Scientist: How does a nanobody grip a surface where greasy leucines and prolines lie among amides and charged arginines? That is the problem at this site on a biotin/lipoyl attachment domain-containing protein.

The target sequence is: MEKTAIPLPTLRAVARKMQTAGLSHLALGGKAWSVKMTFAAVPPCVPHADPDRPIVTRPIGAPMPGTLRLRHPLNQQDFVQPGQVVKPDEVLALVQVGPLYLPVTSPVNGTVKTVVIRDGSPVEYDEEIMIIHEDNLA

The starting nanobody is: QLQLVESGGGLVQAGGSMRLSCAASGSSSYYVTGWHRQAPGKQRELVAAIDSRGTNYDDSVKGRFTISRDNTKNTVYLQMNSLKVEDTAVYYCAREDHGYVIQIYWGQGTQVTVSS

This is the structural model for those sequences.
């Protein structure tokens, strides 16, 4: 079954409408996800930033509590690194639960921007492991 | 369910060559297979690994060791050339099993002893 998540193109469209309407803050949430969008609209003395550049991010959460493994245990190579292009279903990391390793996969085409959790750290369900910027043309 | 059997170890003089084999029974598919070694009193360390993207070697063995696979025999080989005394260790084969979750299976190990 497909995971229940809001598509990134839909988030991009909402962000554009927020900018057009002059909204500075929006929080969205669903059954298994949440997102916040905030624009810096408050300080009038700040030089003009480019408000048409939406932040297109996809946080990747842990599928289960366990120990995060950023490297494959057999070849000790990182699954991904910041700056790496990824495809849907590409393995980004593992969560170790006892003798088992659960793959953490990308839901989208994109680029890894940040790995938030260190290798070997404990993680909880849906804890943010890394951030992907989607490459899609929304 | 998956069982790995290493063979080919033994005694060899420094500068010599040896080939280790790792045959798997049960499973016919795999994603990552590797060789690790453990010298007495040391931690187990990667030697070489092979997957669909290619091969990976520890720096201490690059140019001397070669990992290869024969999918028709469900067997992975480690060709070790220009052996050094520091290559003395128990060599373990390990394989990732294909499934919804990933399991790592280790062989029992084979002793490689390099004499000077």
């Amino acid at each position: 079954m497909e995971k229940t998540a809001i598509p990134l193109p839909t988030l991009r469209a909402v962000a554009r409408k927020m900018q057009t309407a002059g909204l500075s803050h929006l929080a969205l949430g669903g059954k298994a996800w949440s997102v916040k969008m905030t624009f810096a609209a408050v300080p009038p003395c700040v030089p003009h930033a480019d408000p048409d550049r939406p932040i297109v991010t996809r946080p990747i959460g842990a599928p289960m509590p366990g120990t995060l493994r950023l490297r494959h245990p057999l070849n000790q190579q990182d699954f991904v690194q910041p700056g790496q292009v990824v495809k849907p279903d590409e393995v980004l990391a593992l969560v170790q639960v006892g003798p088992l390793y659960l793959p953490v996969t990308s839901p989208v085409n994109g680029t890894v921007k940040t790995v938030v959790i260190r290798d070997g750290s404990p993680v909880e369900y849906d804890e943010e492991i890394m951030i992907i910027h989607e490459d899609n043309l929304a | 369910q998956l069982q790995l059997v290493e063979s080919g170890g033994g005694l060899v003089q420094a500068g010599g060559s040896m080939r280790l084999s790792c045959a798997a029974s049960g499973s016919s598919s795999y994603y990552v297979t590797g060789w690790h070694r453990q010298a007495p009193g040391k931690q187990r360390e990667l030697v070489a690994a092979i997957d669909s993207r290619g091969t990976n070697y520890d720096d201490s063995v690059k140019g001397r060791f070669t990992i290869s696979r024969d999918n028709t025999k469900n067997t992975v080989y480690l060709q070790m050339n220009s052996l050094k005394v520091e290559d003395t260790a128990v060599y373990y084969c390990a394989r990732e099993d294909h499934g919804y979750v990933i399991q790592i299976y280790w062989g029992q190990g084979t002793q490689v002893t390099v004499s000077s």

Colleague: The structures here are modeled, so every effect on binding is a prediction, not a measurement. Numbering runs sequentially along each chain, without an antibody scheme.

Scientist: The binder's His98, in CDR3, has no steady partner. What does His98Phe do?

Colleague: Predicted binding is about the same. Phenylalanine finds no lasting contact either, so the starting design remains the baseline.

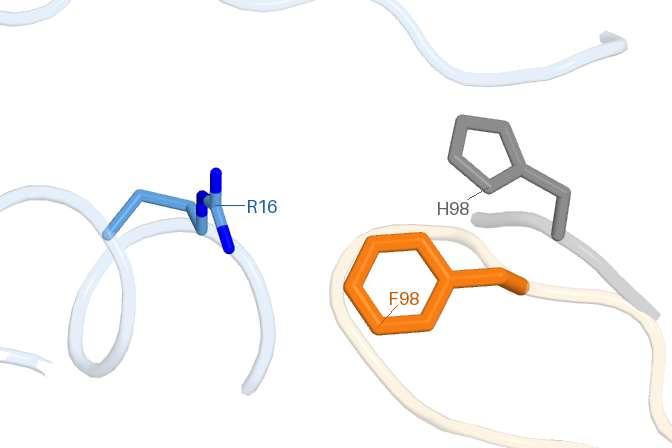
His98Phe near target Arg16, with the old binder overlaid on the new pose: old side chain gray, new orange, target blue. Each close-up shows one of several predicted models, with close polar atoms joined by dashes; some don't hold up in repeat predictions, and the text doesn't count them.

Scientist: Ala49 in CDR2 touches target Asn75, and Ile104 in CDR3 rests against target Pro73, Leu74 and Tyr101. What about Ala49His with Ile104Met?

Colleague: That candidate comes out far behind in the prediction, with no reliable pose. Histidine may crowd a small space, or methionine may fit poorly; the two effects cannot be separated.

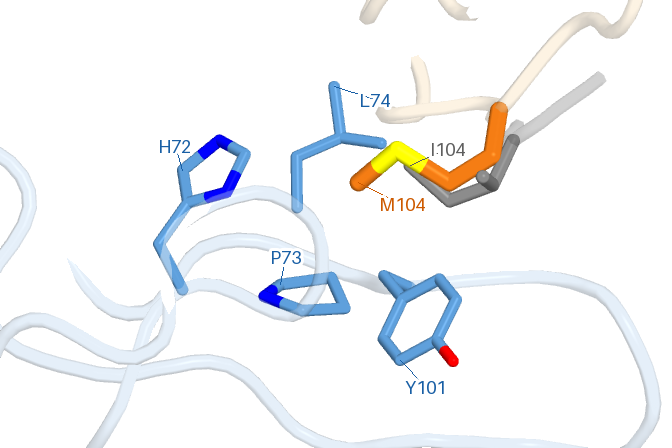
Ile104Met with target His72, Pro73, Leu74 and Tyr101.

Scientist: Val32 in CDR1 contacts target His72 and Leu74. Ile102 in CDR3 lies against target Tyr101, their backbones hydrogen-bonded. How do Val32Gln and Ile102Phe fare together?

Colleague: Predicted affinity is lower, and the binder's placement is uncertain. Burying an amide or accommodating a rigid ring could each be costly.

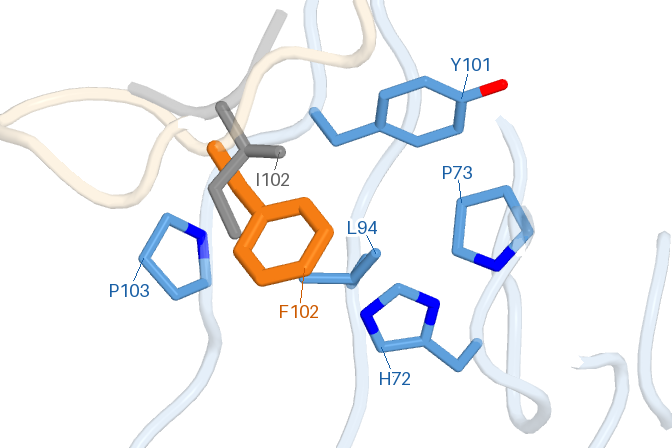
Ile102Phe with target His72, Pro73, Leu94, Tyr101 and Pro103.

Scientist: And Val32Tyr alone, at that contact with target His72 and Leu74?

Colleague: It is computed to be strongly unfavorable. No dependable pose emerges, but tyrosine is probably too large for the space valine fills.

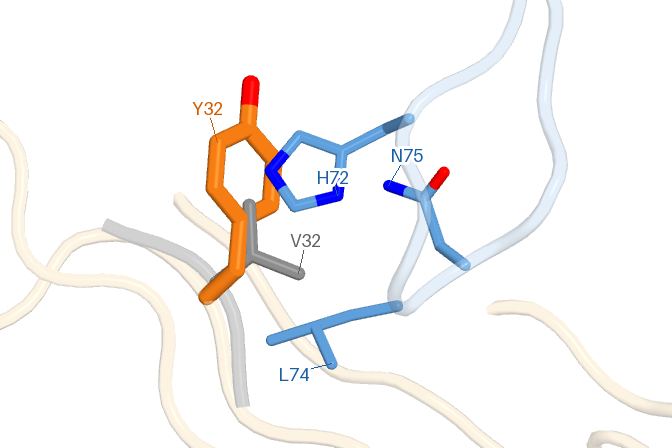
Val32Tyr overlaid on the earlier pose, with target His72, Leu74 and Asn75.

Scientist: In CDR3, Tyr100 grazes target Pro103, and Gln103 leans on target Leu100. What follows from Tyr100Ile plus Gln103Arg?

Colleague: Predicted affinity hardly moves, and the baseline stays. Both replacements keep those contacts without adding any, while binder Asp51 loses its hydrogen bond to target Asn75.

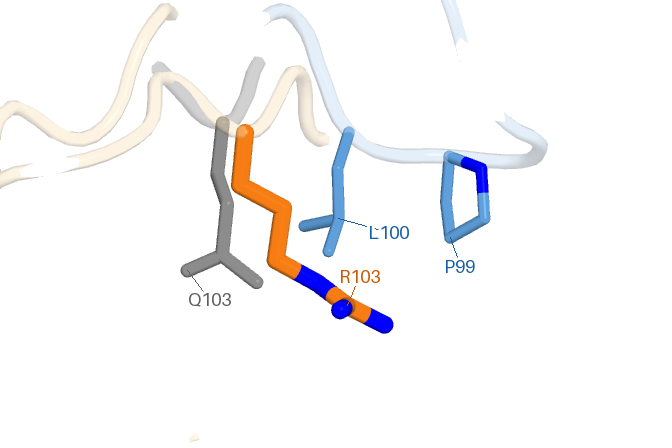
Gln103Arg with target Pro99 and Leu100.

Scientist: Asn56 in CDR2 hydrogen-bonds to the target's Asn75 backbone and to Gln77, which it also lies against. Suppose Asn56Thr accompanies Ile102Met, at the contact with target Tyr101?

Colleague: Predicted binding is stronger, making this the baseline. Thr56 keeps only the hydrogen bond to Gln77. Met102 preserves the packing and backbone bond with Tyr101 and also reaches target Pro73 and Leu94. Its flexible chain plausibly fills that hydrophobic patch better, though neither swap is tested alone.

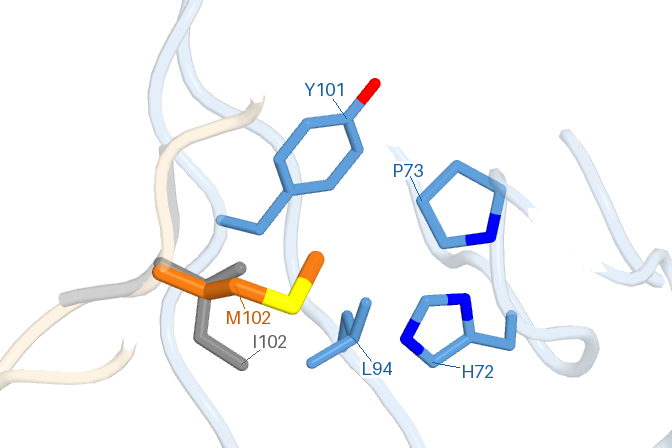
Ile102Met with target His72, Pro73, Leu94 and Tyr101.

Scientist: Binder Val32 now touches target His72, Leu74 and Asn75, while Gln103 still meets target Leu100. What about Val32Asn with Gln103Ile?

Colleague: Predicted affinity is much lower, and no pose can be trusted. Asparagine may shed water without finding hydrogen-bond partners, but the isoleucine could also contribute.

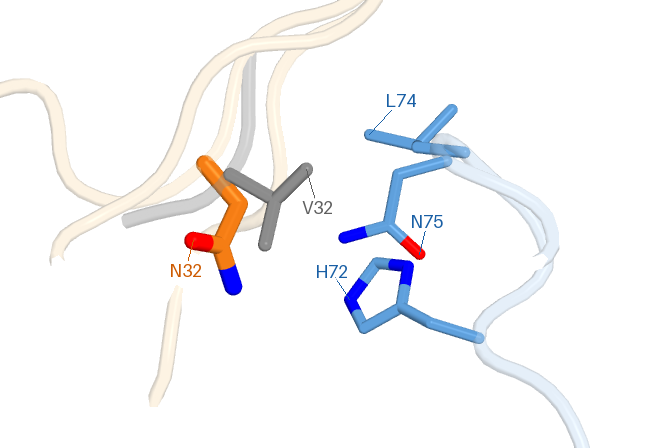
Val32Asn overlaid on the earlier pose, with target His72, Leu74 and Asn75.

Scientist: Arg53 in CDR2 makes no persistent target contact. Does Arg53Lys matter?

Colleague: The prediction is essentially level, so arginine stays. Lysine is equally unengaged, and binder Thr56 loses its hydrogen bond to target Gln77 at little apparent cost.

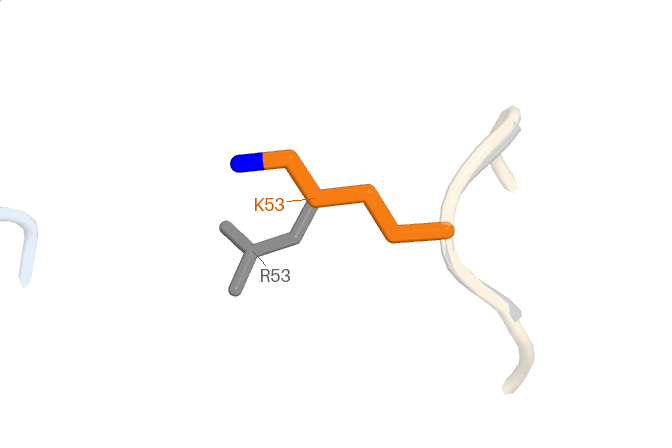
Arg53Lys, with the old binder overlaid on the new pose and no target residue close enough to draw.

Scientist: Binder His98 still lacks a steady partner. What does His98Phe do on the present baseline?

Colleague: This time it comes out ahead in the prediction and is kept. The ring now settles against target Pro103, a suitable nonpolar partner. Perhaps the intervening swaps at 56 and 102 position the loop differently. A swap's value can depend on its background.

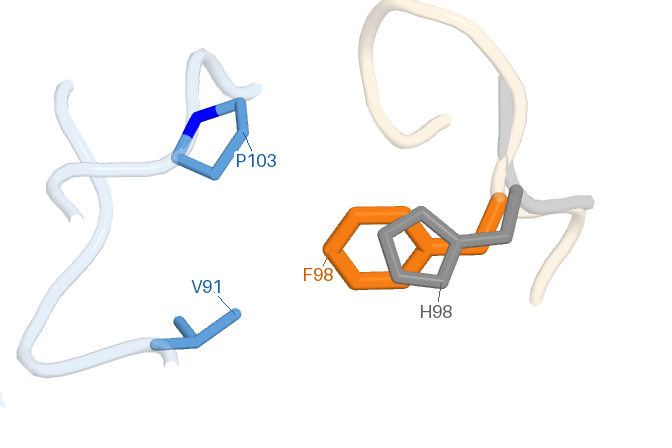
His98Phe with target Val91 and Pro103.

Scientist: Tyr31 in CDR1 has no stable contact, and binder Gln103 touches target Leu100. How does Tyr31Thr with Gln103Glu compare?

Colleague: The pair is computed to be favorable and joins the baseline. Glu103 retains Leu100, lies along target Arg12, and forms salt bridges with both Arg12 and Arg16 on that helix. Binder Phe98 also gains target Val91. Charge pairing is the likely reason, since Thr31 remains unengaged, though an indirect contribution is possible.

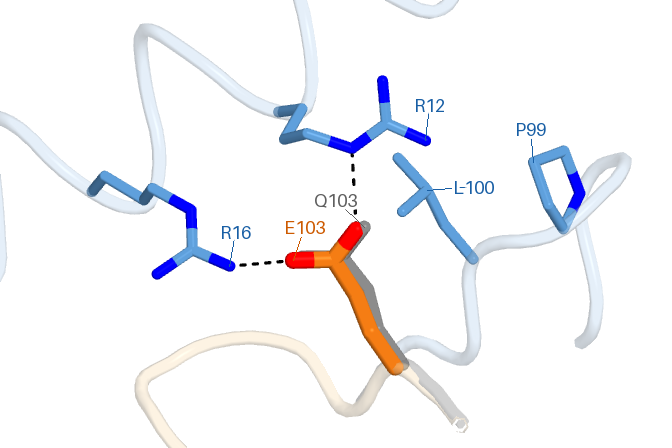
Gln103Glu with target Arg12, Arg16, Pro99 and Leu100, the old binder overlaid on the new pose.

Scientist: Consider Val32Leu with Phe98Val. The valine being replaced meets target His72, Leu74 and Asn75; the phenylalanine meets target Val91 and Pro103.

Colleague: Predicted binding is weaker. Leu32 keeps the same partners, but Val98 makes no steady contact, and binder Ala94 loses target Leu74. Shorter reach at 98 and crowding at 32 are both plausible causes.

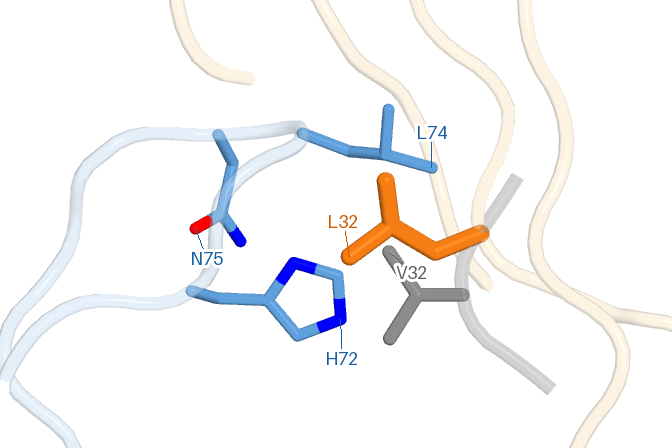
Val32Leu with target His72, Leu74 and Asn75.

Scientist: What about Thr33Ala in CDR1, where threonine has no regular target partner?

Colleague: It is computed to be roughly neutral and is not adopted. Alanine has no partner either, although binder Phe98 slips away from target Val91.

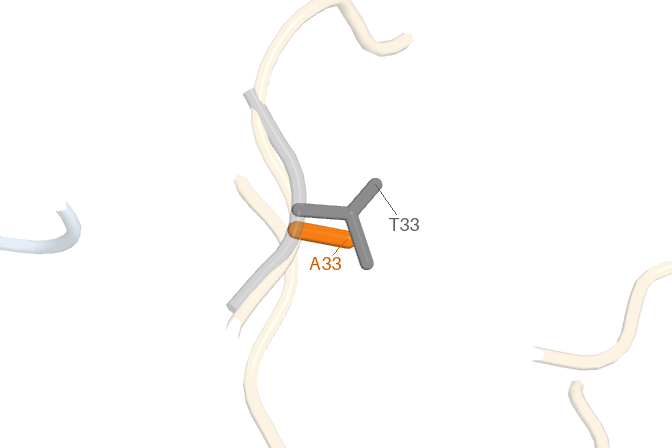
Thr33Ala, with no target residue near enough to draw.

Scientist: Binder Tyr100 now nestles against target Met18, Gln19 and Phe39 and hydrogen-bonds to the backbone of target Leu23. What happens with Tyr100Ala?

Colleague: Predicted affinity is about unchanged, and tyrosine stays. Ala100 touches target Ala15 and Gln19, bonding to the latter through its own backbone. That may compensate, but the contacts do not fully explain why losing the ring costs so little.

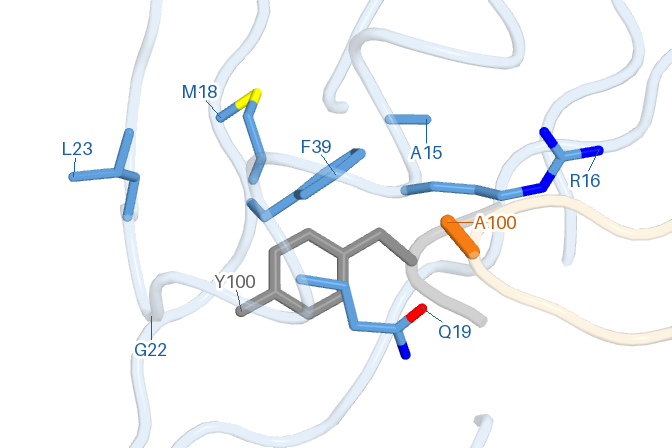
Tyr100Ala with target Ala15, Arg16, Met18, Gln19, Gly22, Leu23 and Phe39.

Scientist: And the reversal Phe98His, where phenylalanine covers target Val91 and Pro103?

Colleague: That comes out behind in the prediction. Histidine holds neither contact. This single swap supports the idea that the patch prefers a large nonpolar ring.

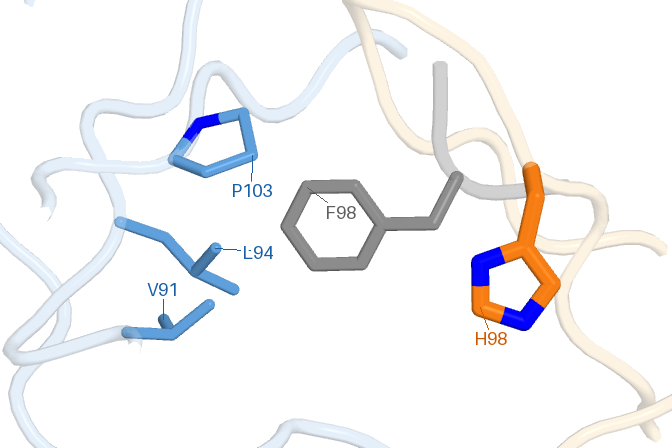
Phe98His with target Val91, Leu94 and Pro103.

Scientist: Glu96 in CDR3 both touches and hydrogen-bonds to target His72. What does Glu96Leu do?

Colleague: Predicted binding is far weaker. Leucine contacts target His72, Pro73 and Leu74, but the hydrogen bond disappears and the binder shifts. Its Phe98 trades target Pro103 for His72 and Phe79, its Val101 loses target Leu102, and its framework His36 loses a hydrogen bond to the target's Leu74 backbone. The polar link to His72 seems to help align the interface.

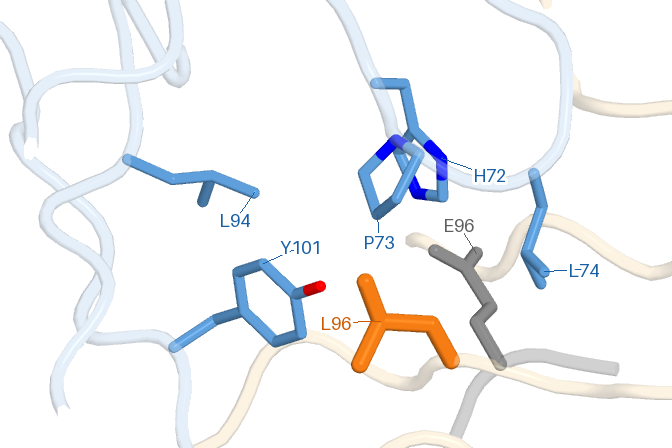
Glu96Leu with target His72, Pro73, Leu74, Leu94 and Tyr101.

Scientist: Binder Glu103 pairs with target Arg12 and Arg16 and touches Leu100; binder Ile104 covers target Pro73, Leu74 and Tyr101. What about Glu103Asp with Ile104Thr?

Colleague: This candidate is computed to be very unfavorable. The pose moves and the salt bridges vanish, leaving Asp103 touching only Arg12 and Thr104 only Leu74. Reduced reach and reduced hydrophobic surface may both matter.

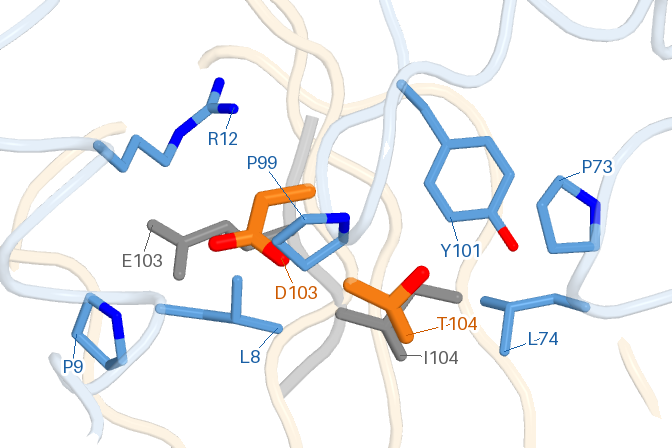
Glu103Asp and Ile104Thr with target Leu8, Pro9, Arg12, Pro73, Leu74, Pro99 and Tyr101.

Scientist: How does Glu96Thr fare, at the hydrogen bond to target His72?

Colleague: Predicted affinity is lower. Threonine touches target His72 and Leu74 without making that bond. Binder Phe98 loses target Val91 and Pro103, while binder Val101 exchanges target Leu102 for Leu100. A hydroxyl apparently cannot stand in for the carboxylate.

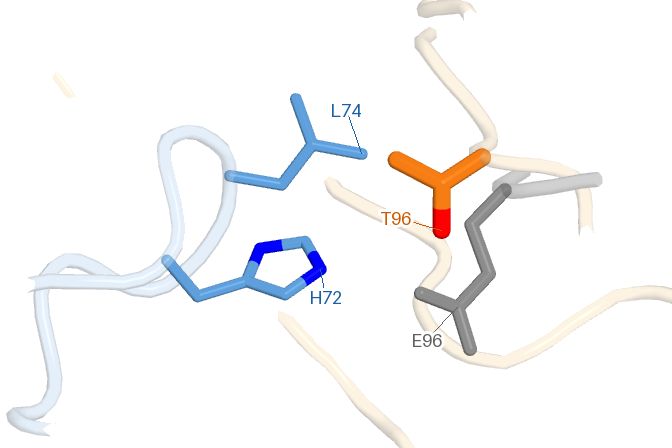
Glu96Thr with target His72 and Leu74.

Scientist: And Glu96Asp, at the same contact with target His72?

Colleague: It comes out ahead in the prediction and becomes the baseline. Aspartate keeps both the packing and the hydrogen bond, while binder Thr56 loses its bond to target Gln77. A shorter acid may sacrifice less flexibility on binding, but the contacts alone do not explain the gain.

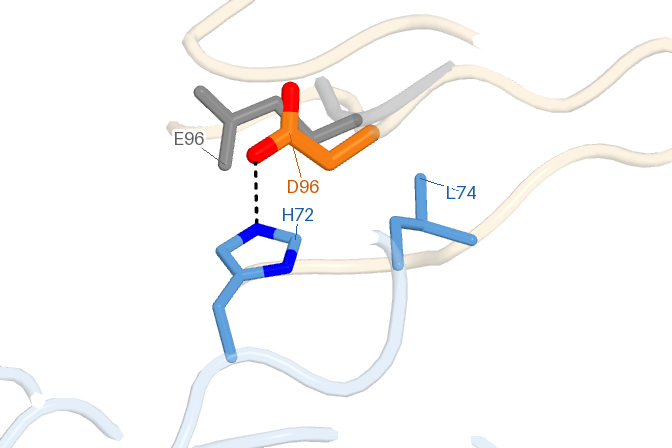
Glu96Asp with target His72 and Leu74.

Scientist: Which design is best overall?

Colleague: The one carrying Tyr31Thr, Asn56Thr, Glu96Asp, His98Phe, Ile102Met and Gln103Glu. Its predicted binding is far stronger than the starting design's, and its interface is modeled with confidence.

Its sequence is: QLQLVESGGGLVQAGGSMRLSCAASGSSSYTVTGWHRQAPGKQRELVAAIDSRGTTYDDSVKGRFTISRDNTKNTVYLQMNSLKVEDTAVYYCARDDFGYVMEIYWGQGTQVTVSS

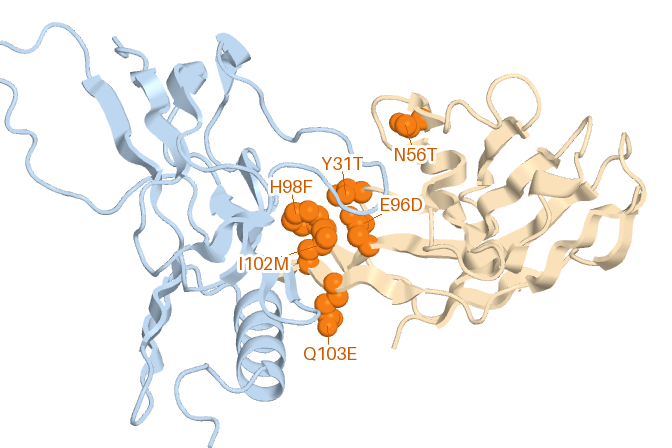
The whole final complex, target pale blue and binder pale orange, with side chains that differ from the start as orange spheres.

Scientist: So what does this target want from a binder?

Colleague: The predictions favor a close fit around the target loop from His72 to Asn75. Binder Val32, Ala94, Ile104 and Trp106 surround its Leu74, with binder His36 bonding to the backbone, while Leu46, Ala49 and Asp51 meet its Asn75.

In CDR3, they favor an acid at 96, preferably aspartate, for target His72, and phenylalanine at 98 for target Val91, Leu94 and Pro103. Paired swaps also support flexible, hydrophobic methionine at 102, its backbone bonded to target Tyr101, and glutamate at 103 to reach the target's arginines. Binder positions 33, 53 and 100 tolerate the replacements tried.

They argue against a bulky ring at 32, removing the acid at 96, or a smaller side chain at 98. With less certainty, because the swaps come in pairs, they also discourage amides or leucine at 32, enlarging Ala49, a ring at 102, shortening Glu103 and replacing Ile104.